The target is a glutathione transferase from the rotifer Brachionus. Its binding site combines helices bearing hydrophobic and charged side chains with the loop that ends the chain.

Target sequence: MPAYKLYYFNGRGRAEISRLILAAAGVKYEDVRINDWPRTKSDAPIGQLPYIEIDGQKLPQSLSIARFLAREYNLAGKNNLEAAKADAIVDTCIDLMTGFYQKVFLVTDLGAKEVALKKFLADDAVKGLENVENLAKQFGTKGFSVGKCLTWADLFIHEITFSLMNYQGDLLDNFQVLRQIRDAVESNENIAEYLKNRPVTPF

Starting nanobody (VHH) sequence: QVQLVETGGGLVQPGGSLRLSCTASGFISRFKIKTWYRQAPGKQRELVAVINIKDGRTNYTDSVRGRFTISRDNTKNMVYLQMNSLKPEDTAVYYCNVAVFNSWGQGTQVTVSS

Folding the sequences together gives this model.
């Protein structure tokens, strides 16, 4: 088993997909949470977080890390086409979360941010979740967004929906397929234990 | 209209206690994640405590663990920071955030001095 050290801020953010993959695989790793980024920035391969050390070798870029781990632990689909389907779902999820970052997170005026968040939840989030659910219906089976087994696409769906439901608890009421995927993810014993012990963080 | 209001700061001697309050109004009052941050003169803002108000789970920065307690009263839309065994190092302006909402404006000043 390689020695993994995963470096990120003290939050879920862009590192959480990799943490979920490692948890689902039952793989031990060092979860390094940086609290002095300006001082430690030069240690990062491209001056960015997250990065992972794999037996002393540093690999940057959150999705490159996640794909590496998903392939290593059989969470990337059973063939090239299933891997492409998982990528398509994850890319669709990323489009939605990029929209949240750009339209809501970066807004500094509280009144404007509230207006932007309400609009995002009513429009962009619904449309993005519809797109993800439609792909999952086409590519997967009950409880899985791709094929018949757990993939990192399911874990990514779980993470983004967890984050969005912070703002609207009933967001998934009309998304039965997404709820089934979340239930299947949470039924995994390693994931359930990870979520039980996961620290609460601002993001 | 969205508002985040921090109260409860003041001057206290080392070893003393204060209770900070955060009132969130409007749409954001129901969000799950509530946090306290602080900023001492010449320092970067740092996380102090976080709570998920739905399940009650909390987390703290190491320097306050065991001395500070974050809590909530969901019926009043209030979040609290009980600060015990205060030290001069706790002197800072304290800010509350609700998920991605923060005021980084006035905050509430806590001064621990003999």
């Amino acid at each position: 088993m390689p020695a993994y050290k995963l470096y990120y801020f003290n939050g879920r953010g862009r590192a959480e997909i990799s943490r979920l993959i490692l948890a689902a695989a039952g793989v031990k790793y060092e979860d390094v949470r940086i609290n002095d980024w300006p001082r430690t920035k030069s240690d990062a391969p491209i001056g960015q977080l997250p990065y992972i050390e794999i037996d002393g070798q540093k690999l940057p870029q959150s999705l490159s890390i996640a794909r590496f781990l998903a392939r290593e632990y059989n969470l990337a689909g059973k063939n090239n086409l299933e891997a492409a389907k998982a990528d398509a779902i994850v890319d669709t999820c990323i489009d939605l979360m990029t929209g949240f970052y750009q339209k809501v997170f970066l807004v500094t005026d509280l009144g404007a941010k509230e207006v932007a968040l309400k609009k995002f939840l009513a429009d962009d989030a619904v449309k993005g979740l519809e797109n993800v659910e439609n792909l999952a219906k086409q590519f997967g089976t009950k409880g899985f967004s791709v094929g018949k087994c757990l993939t990192w696409a399911d874990l990514f769906i779980h993470e983004i929906t967890f984050s969005l439901m912070n703002y609207q608890g009933d967001l998934l009421d009309n998304f039965q397929v997404l709820r089934q995927i979340r239930d299947a993810v949470e039924s995994n014993e390693n994931i359930a234990e990870y979520l039980k012990n996961r620290p609460v963080t601002p993001f | 209209q969205v508002q985040l209001v921090e109260t409860g700061g003041g001057l206290v001697q080392p070893g003393g206690s204060l209770r900070l309050s955060c009132t969130a109004s409007g749409f954001i009052s129901r969000f799950k994640i509530k946090t306290w941050y602080r900023q001492a003169p010449g320092k970067q803002r740092e996380l102090v405590a976080v709570i998920n108000i739905k399940d009650g789970r909390t987390n703290y920065t190491d320097s306050v663990r065991g001395r500070f307690t974050i809590s909530r009263d969901n019926t009043k839309n209030m979040v609290y920071l009980q600060m015990n065994s205060l030290k001069p190092e706790d002197t800072a302006v304290y800010y509350c955030n609700v998920a991605v909402f923060n005021s980084w404006g006035q905050g509430t000043q806590v001064t621990v001095s003999s």

Numbering is sequential along each chain and follows no antibody scheme. The nanobody's CDR1 and CDR3 loops mainly face the helices, while CDR2 lies along the target's tail. Each candidate edits the working design, meaning the best one so far. All structures and effects here are computed predictions, with no experimental confirmation.

## Candidate 1: p.Lys32Leu and p.Asn52Ile

Binder Lys32 contacts target Asn166, and Asn52 only grazes target Val200. With both made hydrophobic, predicted binding is unchanged, and the edits are dropped. Ile52 rests against Val200, while Leu32 still hydrogen-bonds to Asn166. That bond uses the backbone, which may explain why lysine is replaceable.

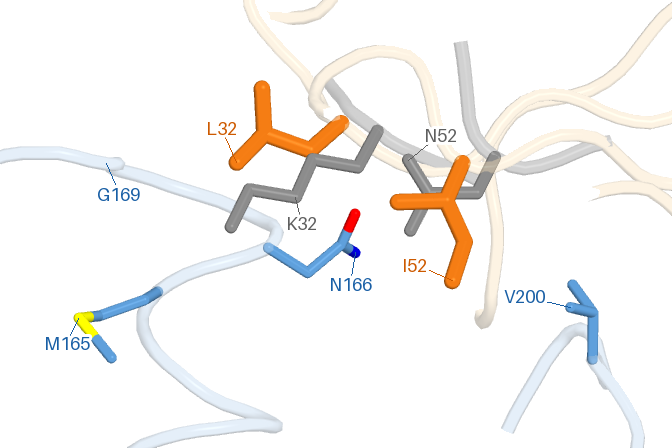
Edits p.Lys32Leu and p.Asn52Ile near target Asn166 and Val200, with old side chains gray, new ones orange and target residues blue. These views use one predicted model apiece and draw its polar contacts as dashes; only those that persist from model to model count as bonds in the text.

## Candidate 2: p.Val100Lys and p.Phe101Trp

In CDR3, Val100 sits against target Phe100, Phe105, Lys113 and Tyr167, while Phe101 covers target Leu110, Lys113, Glu114 and Leu117. The pair is predicted to be neutral and is not kept. Lys100 touches target Phe105 and Phe203, and Trp101 retains every partner but Glu114. Lysine's long hydrocarbon stem may partly substitute for valine.

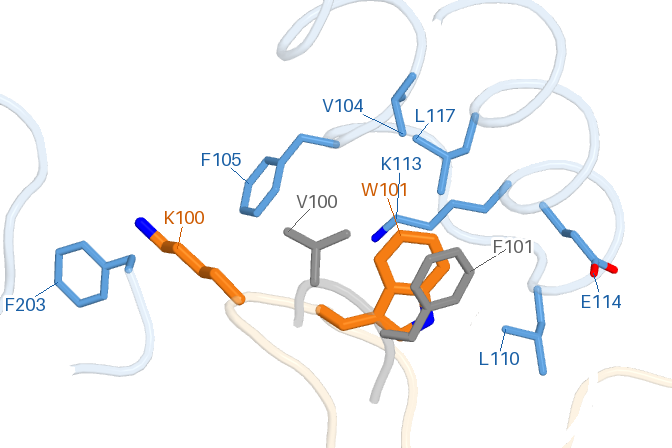
Edits p.Val100Lys and p.Phe101Trp among target Phe105, Leu110, Leu117 and Phe203.

## Candidate 3: p.Phe27Tyr and p.Asn59Tyr

CDR1's Phe27 lies along target Glu114, Leu117, Lys118 and Leu121, and CDR2's Asn59 hydrogen-bonds to the backbone of target Val200. By the score, this candidate ties with the starting design, which stays. Tyr27 loses both leucines, while Tyr59 bonds to target Asn10 instead. Gains and losses may roughly cancel.

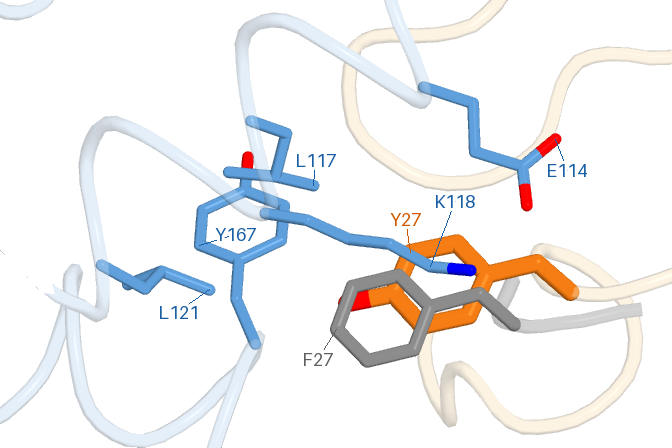
Edit p.Phe27Tyr beside target Glu114, Leu117, Lys118 and Leu121.

## Candidate 4: p.Val100Leu and p.Asn102Pro

Binder Val100 occupies the target's aromatic cluster, whereas Asn102 hardly reaches target Leu110. Predicted binding is improved, and both edits enter the working design. Leu100 meets the same three rings as valine, and Pro102 remains peripheral, so the contacts offer no clear explanation. Leucine may fill the space better, or proline may stiffen CDR3, but neither can be credited alone.

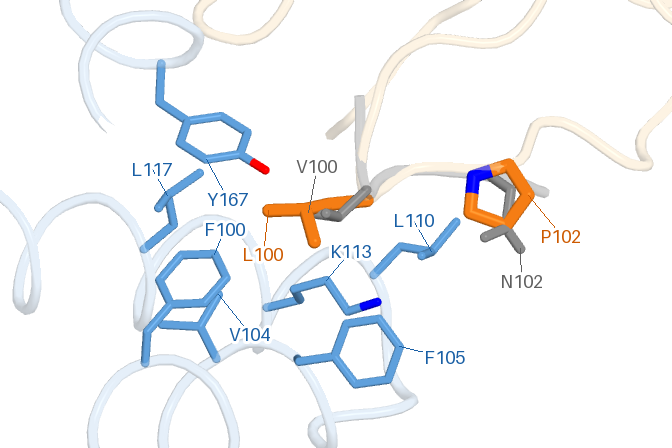
Edits p.Val100Leu and p.Asn102Pro with target Phe100, Phe105, Leu110 and Tyr167.

## Candidate 5: p.Phe27His and p.Asn52Val

Binder Phe27 now leans on target Glu114, Leu117 and Lys118, while Asn52 skims target Val200. The result is far inferior by the score and is discarded. His27 gains hydrogen bonds but loses Leu117. Val52 meets Val200, and binder Arg57 loses its bonds to target Leu195 and Lys196. Tyrosine also lost Leu117 without an overall penalty, so histidine's smaller, more polar ring or the disturbance in CDR2 is a likelier cause.

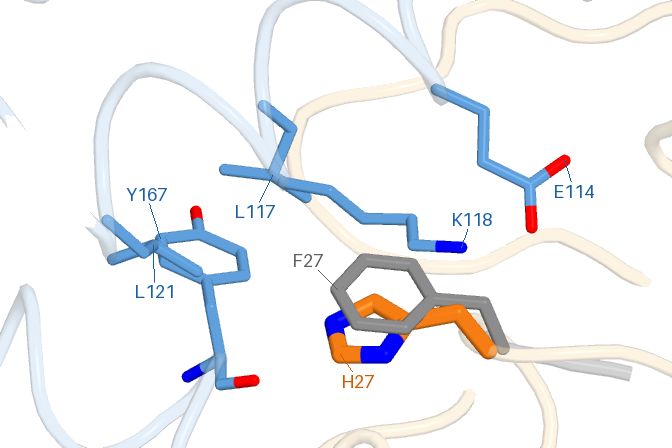
Edit p.Phe27His near target Glu114, Leu117, Lys118 and Tyr167.

## Candidate 6: p.Asn52Leu and p.Leu100Trp

Binder Asn52 sits at the edge of target Val200, and Leu100 nestles among target Phe100, Phe105 and Tyr167. Predicted binding is weaker, so neither edit stays. Leu52 reaches Val200, but Trp100 trades Phe100 and Tyr167 for target Phe203. Its rigid double ring may be too bulky for leucine's place.

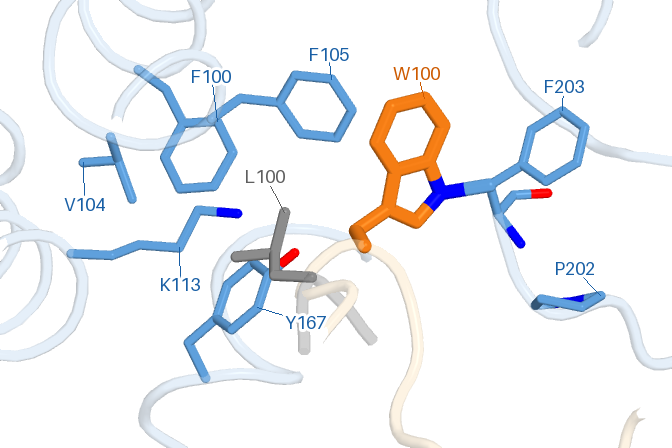
Edit p.Leu100Trp among target Phe100, Phe105, Tyr167 and Phe203.

## Candidate 7: p.Lys32Arg and p.Ala99Pro

Binder Lys32 holds target Asn166, while Ala99 only brushes target Asn166, Tyr167 and Pro202. Together the edits are predicted to be beneficial, and both join the working design. Arg32 keeps a backbone bond with Asn166 and adds contact with target Met165. Pro99 settles against target Pro202 and Phe203, and binder Leu100 also reaches Phe203. Closer packing against the tail plausibly contributes, though either edit could matter.

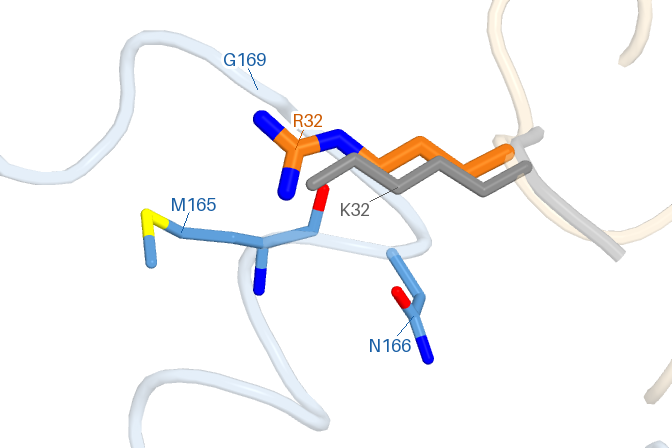
Edit p.Lys32Arg beside target Met165, Asn166 and Gly169.

## Candidate 8: p.Ile33Asp and p.Val50Trp

Binder Ile33 lies loosely by target Asn166, Thr201 and Pro202, and Val50 touches target Val200. By the model, this candidate is less likely to bind, and it is set aside. Asp33 bonds to Asn166 through its backbone, while Trp50 finds no additional partner. Binder Arg32 leaves target Met165 and approaches target Arg12. Repulsion between those arginines, partial burial of aspartate or tryptophan's bulk could each be responsible.

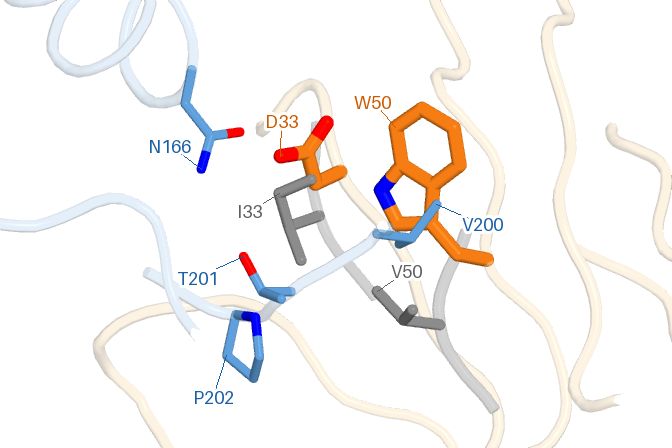
Edits p.Ile33Asp and p.Val50Trp with target Asn166, Val200, Thr201 and Pro202.

## Candidate 9: p.Arg32Thr and p.Leu100Phe

Binder Arg32 contacts target Met165 and Asn166, and Leu100 touches target Phe100, Phe105, Tyr167 and Phe203. Predicted binding is sharply reduced, and the working design stands. Thr32 keeps Asn166 but loses Met165. Of the four rings, the new phenylalanine retains only Phe105 and Phe203, just as tryptophan did. This suggests that aromatics fit poorly here, although threonine may share the blame.

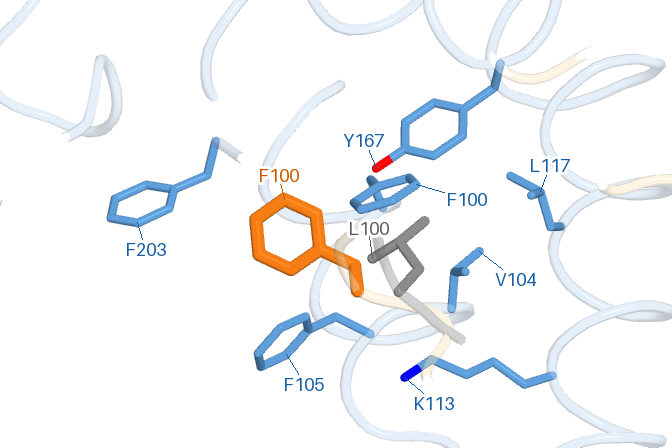
Edit p.Leu100Phe among target Phe100, Phe105, Tyr167 and Phe203.

## Candidate 10: p.Lys54Ala and p.Leu100Ile

CDR2's Lys54 has no consistent target partner, whereas Leu100 has its four aromatic neighbors. Predicted binding is essentially unchanged, and the edits are left behind. Ala54 also makes no lasting contact. Ile100 keeps target Phe105, Tyr167 and a backbone bond to target Lys113, while binder Pro99 loses target Phe203. Apparently an aliphatic side chain can serve without reaching every ring.

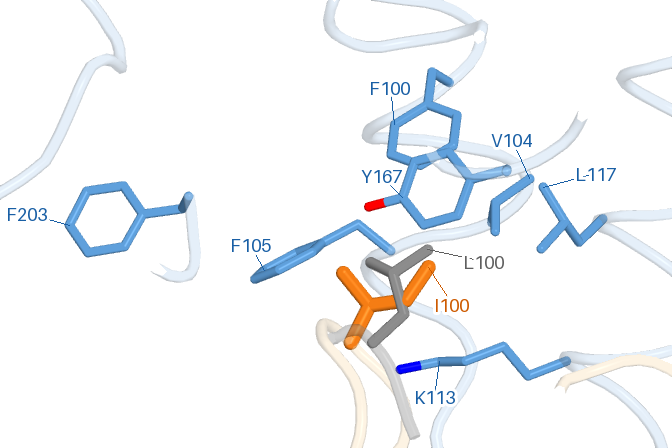
Edit p.Leu100Ile with target Phe100, Phe105, Lys113 and Tyr167.

## Candidate 11: p.Pro99Ala and p.Leu100Ile

Binder Pro99 rests on target Pro202 and Phe203, next to Leu100 in the aromatic cluster. This pairing is predicted to be deleterious and is rejected. Ile100 makes the same contacts as in the previous candidate, but Ala99 scarcely reaches Pro202. Since isoleucine was tolerated there, losing proline is the likely cause, perhaps through poorer packing or a looser loop.

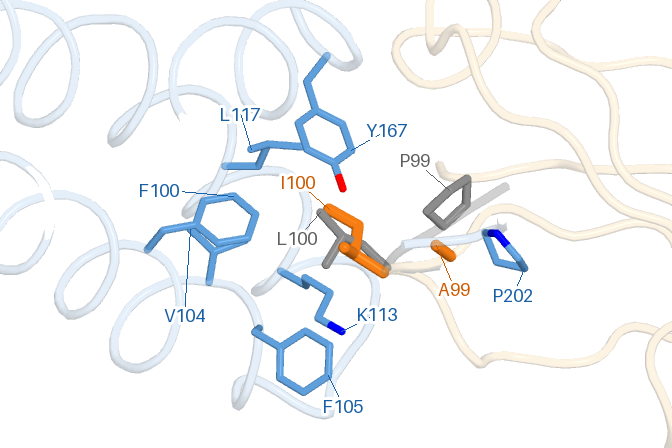
Edits p.Pro99Ala and p.Leu100Ile near target Phe105, Tyr167 and Pro202.

## Candidate 12: p.Asn52Ala and p.Thr58Asn

Both CDR2 residues graze target Val200, and Asn52 also skirts target Phe162 and Asn166. The model finds this candidate about as likely to bind as the working design, which is retained. Ala52 and Asn58 remain marginal, probably explaining the tolerance. Binder Arg57 and Asn59 each lose a hydrogen bond at no evident cost.

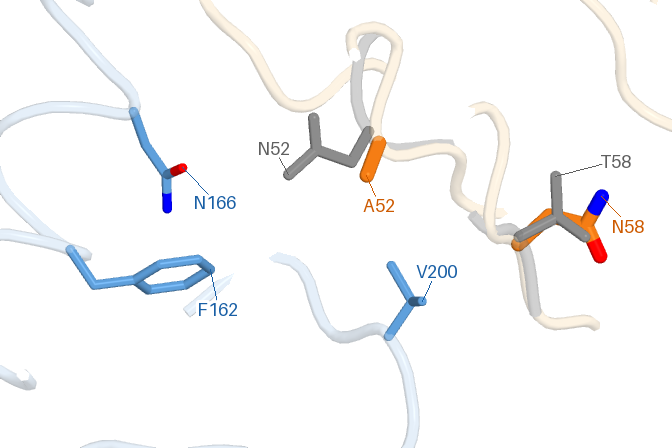
Edits p.Asn52Ala and p.Thr58Asn beside target Phe162, Asn166 and Val200.

## Candidate 13: p.Arg30Gln and p.Asn59Phe

Binder Arg30 lightly touches target Asn166 and Tyr167, while Asn59 bonds to target Val200. The predicted effect is neutral, and neither edit is adopted. Gln30 gains a hydrogen bond to the backbone of Tyr167. Phe59 still touches Val200 but cannot bond with its side chain, so one hydrogen bond may offset the other.

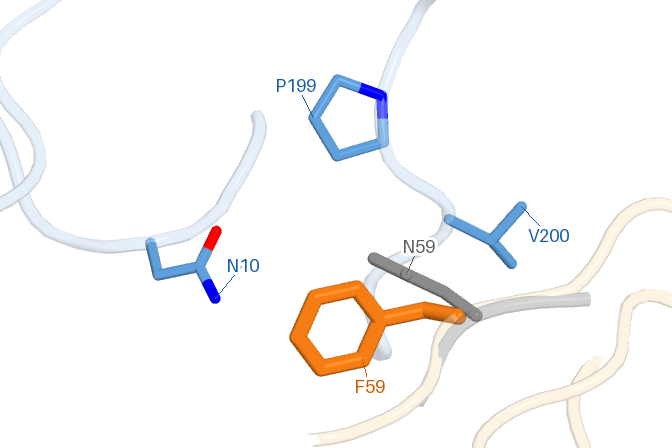
Edit p.Asn59Phe near target Asn10, Pro199 and Val200.

## Candidate 14: p.Ile33Pro and p.Leu100Lys

Binder Ile33 borders target Asn166, Thr201 and Pro202, and Leu100 sits within the aromatic cluster. Far inferior by the score, this candidate is discarded. The model cannot place it reliably on the target, leaving no contacts to interpret. Proline may distort CDR1, and a charge among the rings may be costly. However, lysine was tolerated in candidate 2, against valine in a different background, so it cannot be singled out.

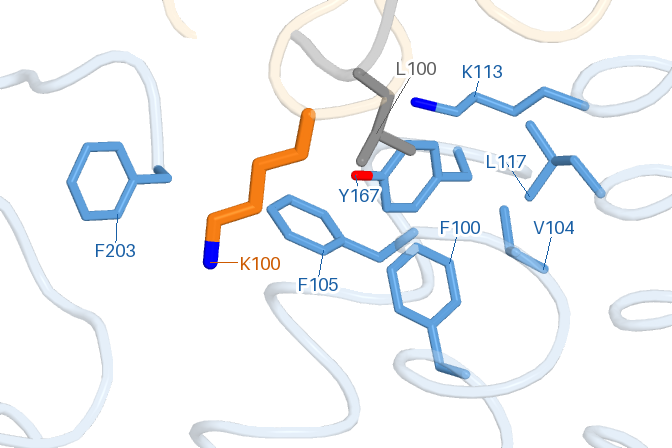
Edit p.Leu100Lys with target Phe100, Phe105, Tyr167 and Phe203.

## Candidate 15: p.Val50Ile and p.Phe101Tyr

Binder Val50 meets target Val200, and Phe101 spans target Leu110, Lys113, Glu114 and Leu117. Predicted binding holds level, so the working design stays. Ile50 extends to target Thr201 and Pro202, but binder Leu47 and Asn59 lose their hold on the tail. Tyr101 hydrogen-bonds to Glu114 while giving up Lys113 and Leu117. These exchanges appear to balance out.

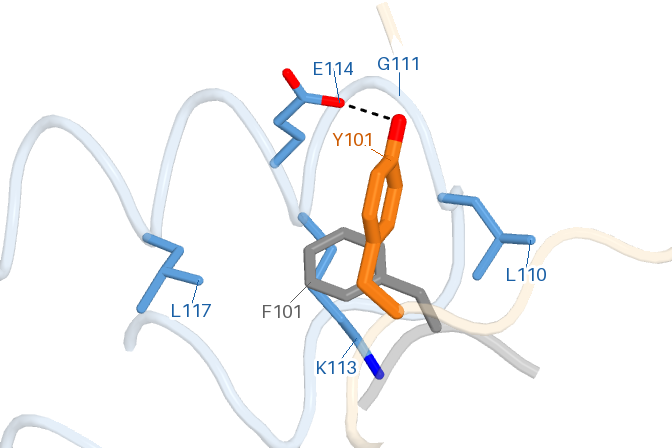
Edit p.Phe101Tyr beside target Leu110, Lys113, Glu114 and Leu117.

## The final design and what the target favors

The best design overall is candidate 7, carrying p.Lys32Arg, p.Ala99Pro, p.Val100Leu and p.Asn102Pro. Its predicted binding is far stronger than the starting design's, and its interface is modelled with confidence.

Final sequence: QVQLVETGGGLVQPGGSLRLSCTASGFISRFRIKTWYRQAPGKQRELVAVINIKDGRTNYTDSVRGRFTISRDNTKNMVYLQMNSLKPEDTAVYYCNVPLFPSWGQGTQVTVSS

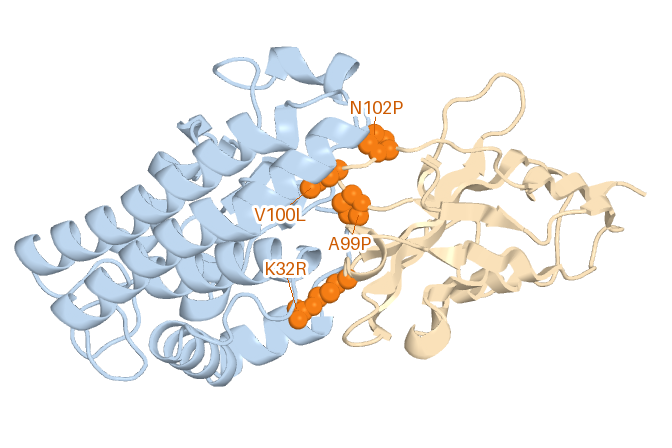
The final complex, with the target pale blue, the binder pale orange and side chains that differ from the start as orange spheres.

The predictions favor a hydrophobic CDR3, with proline at binder position 99 against target Pro202 and Phe203, and leucine or isoleucine at 100 in the aromatic cluster. Proline at 102 may support that loop. Phenylalanines at binder positions 27, 31 and 101 cover the helix around target Leu117, with tyrosine tolerated at 27 and tyrosine or tryptophan at 101.

Binder position 32 holds target Asn166 through its backbone, and arginine there also reaches target Met165. In CDR2, valine or isoleucine at 50 suits target Val200, and Arg57 bonds to the target backbone nearby. Binder positions 30, 54, 58 and 59 appear more forgiving, as does 52 for alanine or isoleucine.

Because the edits came in pairs, the warnings are provisional. The predictions disfavor removing the binder's Pro99 or placing an aromatic ring at 100, and they count against designs carrying histidine at 27, threonine at 32, aspartate or proline at 33, or tryptophan at 50.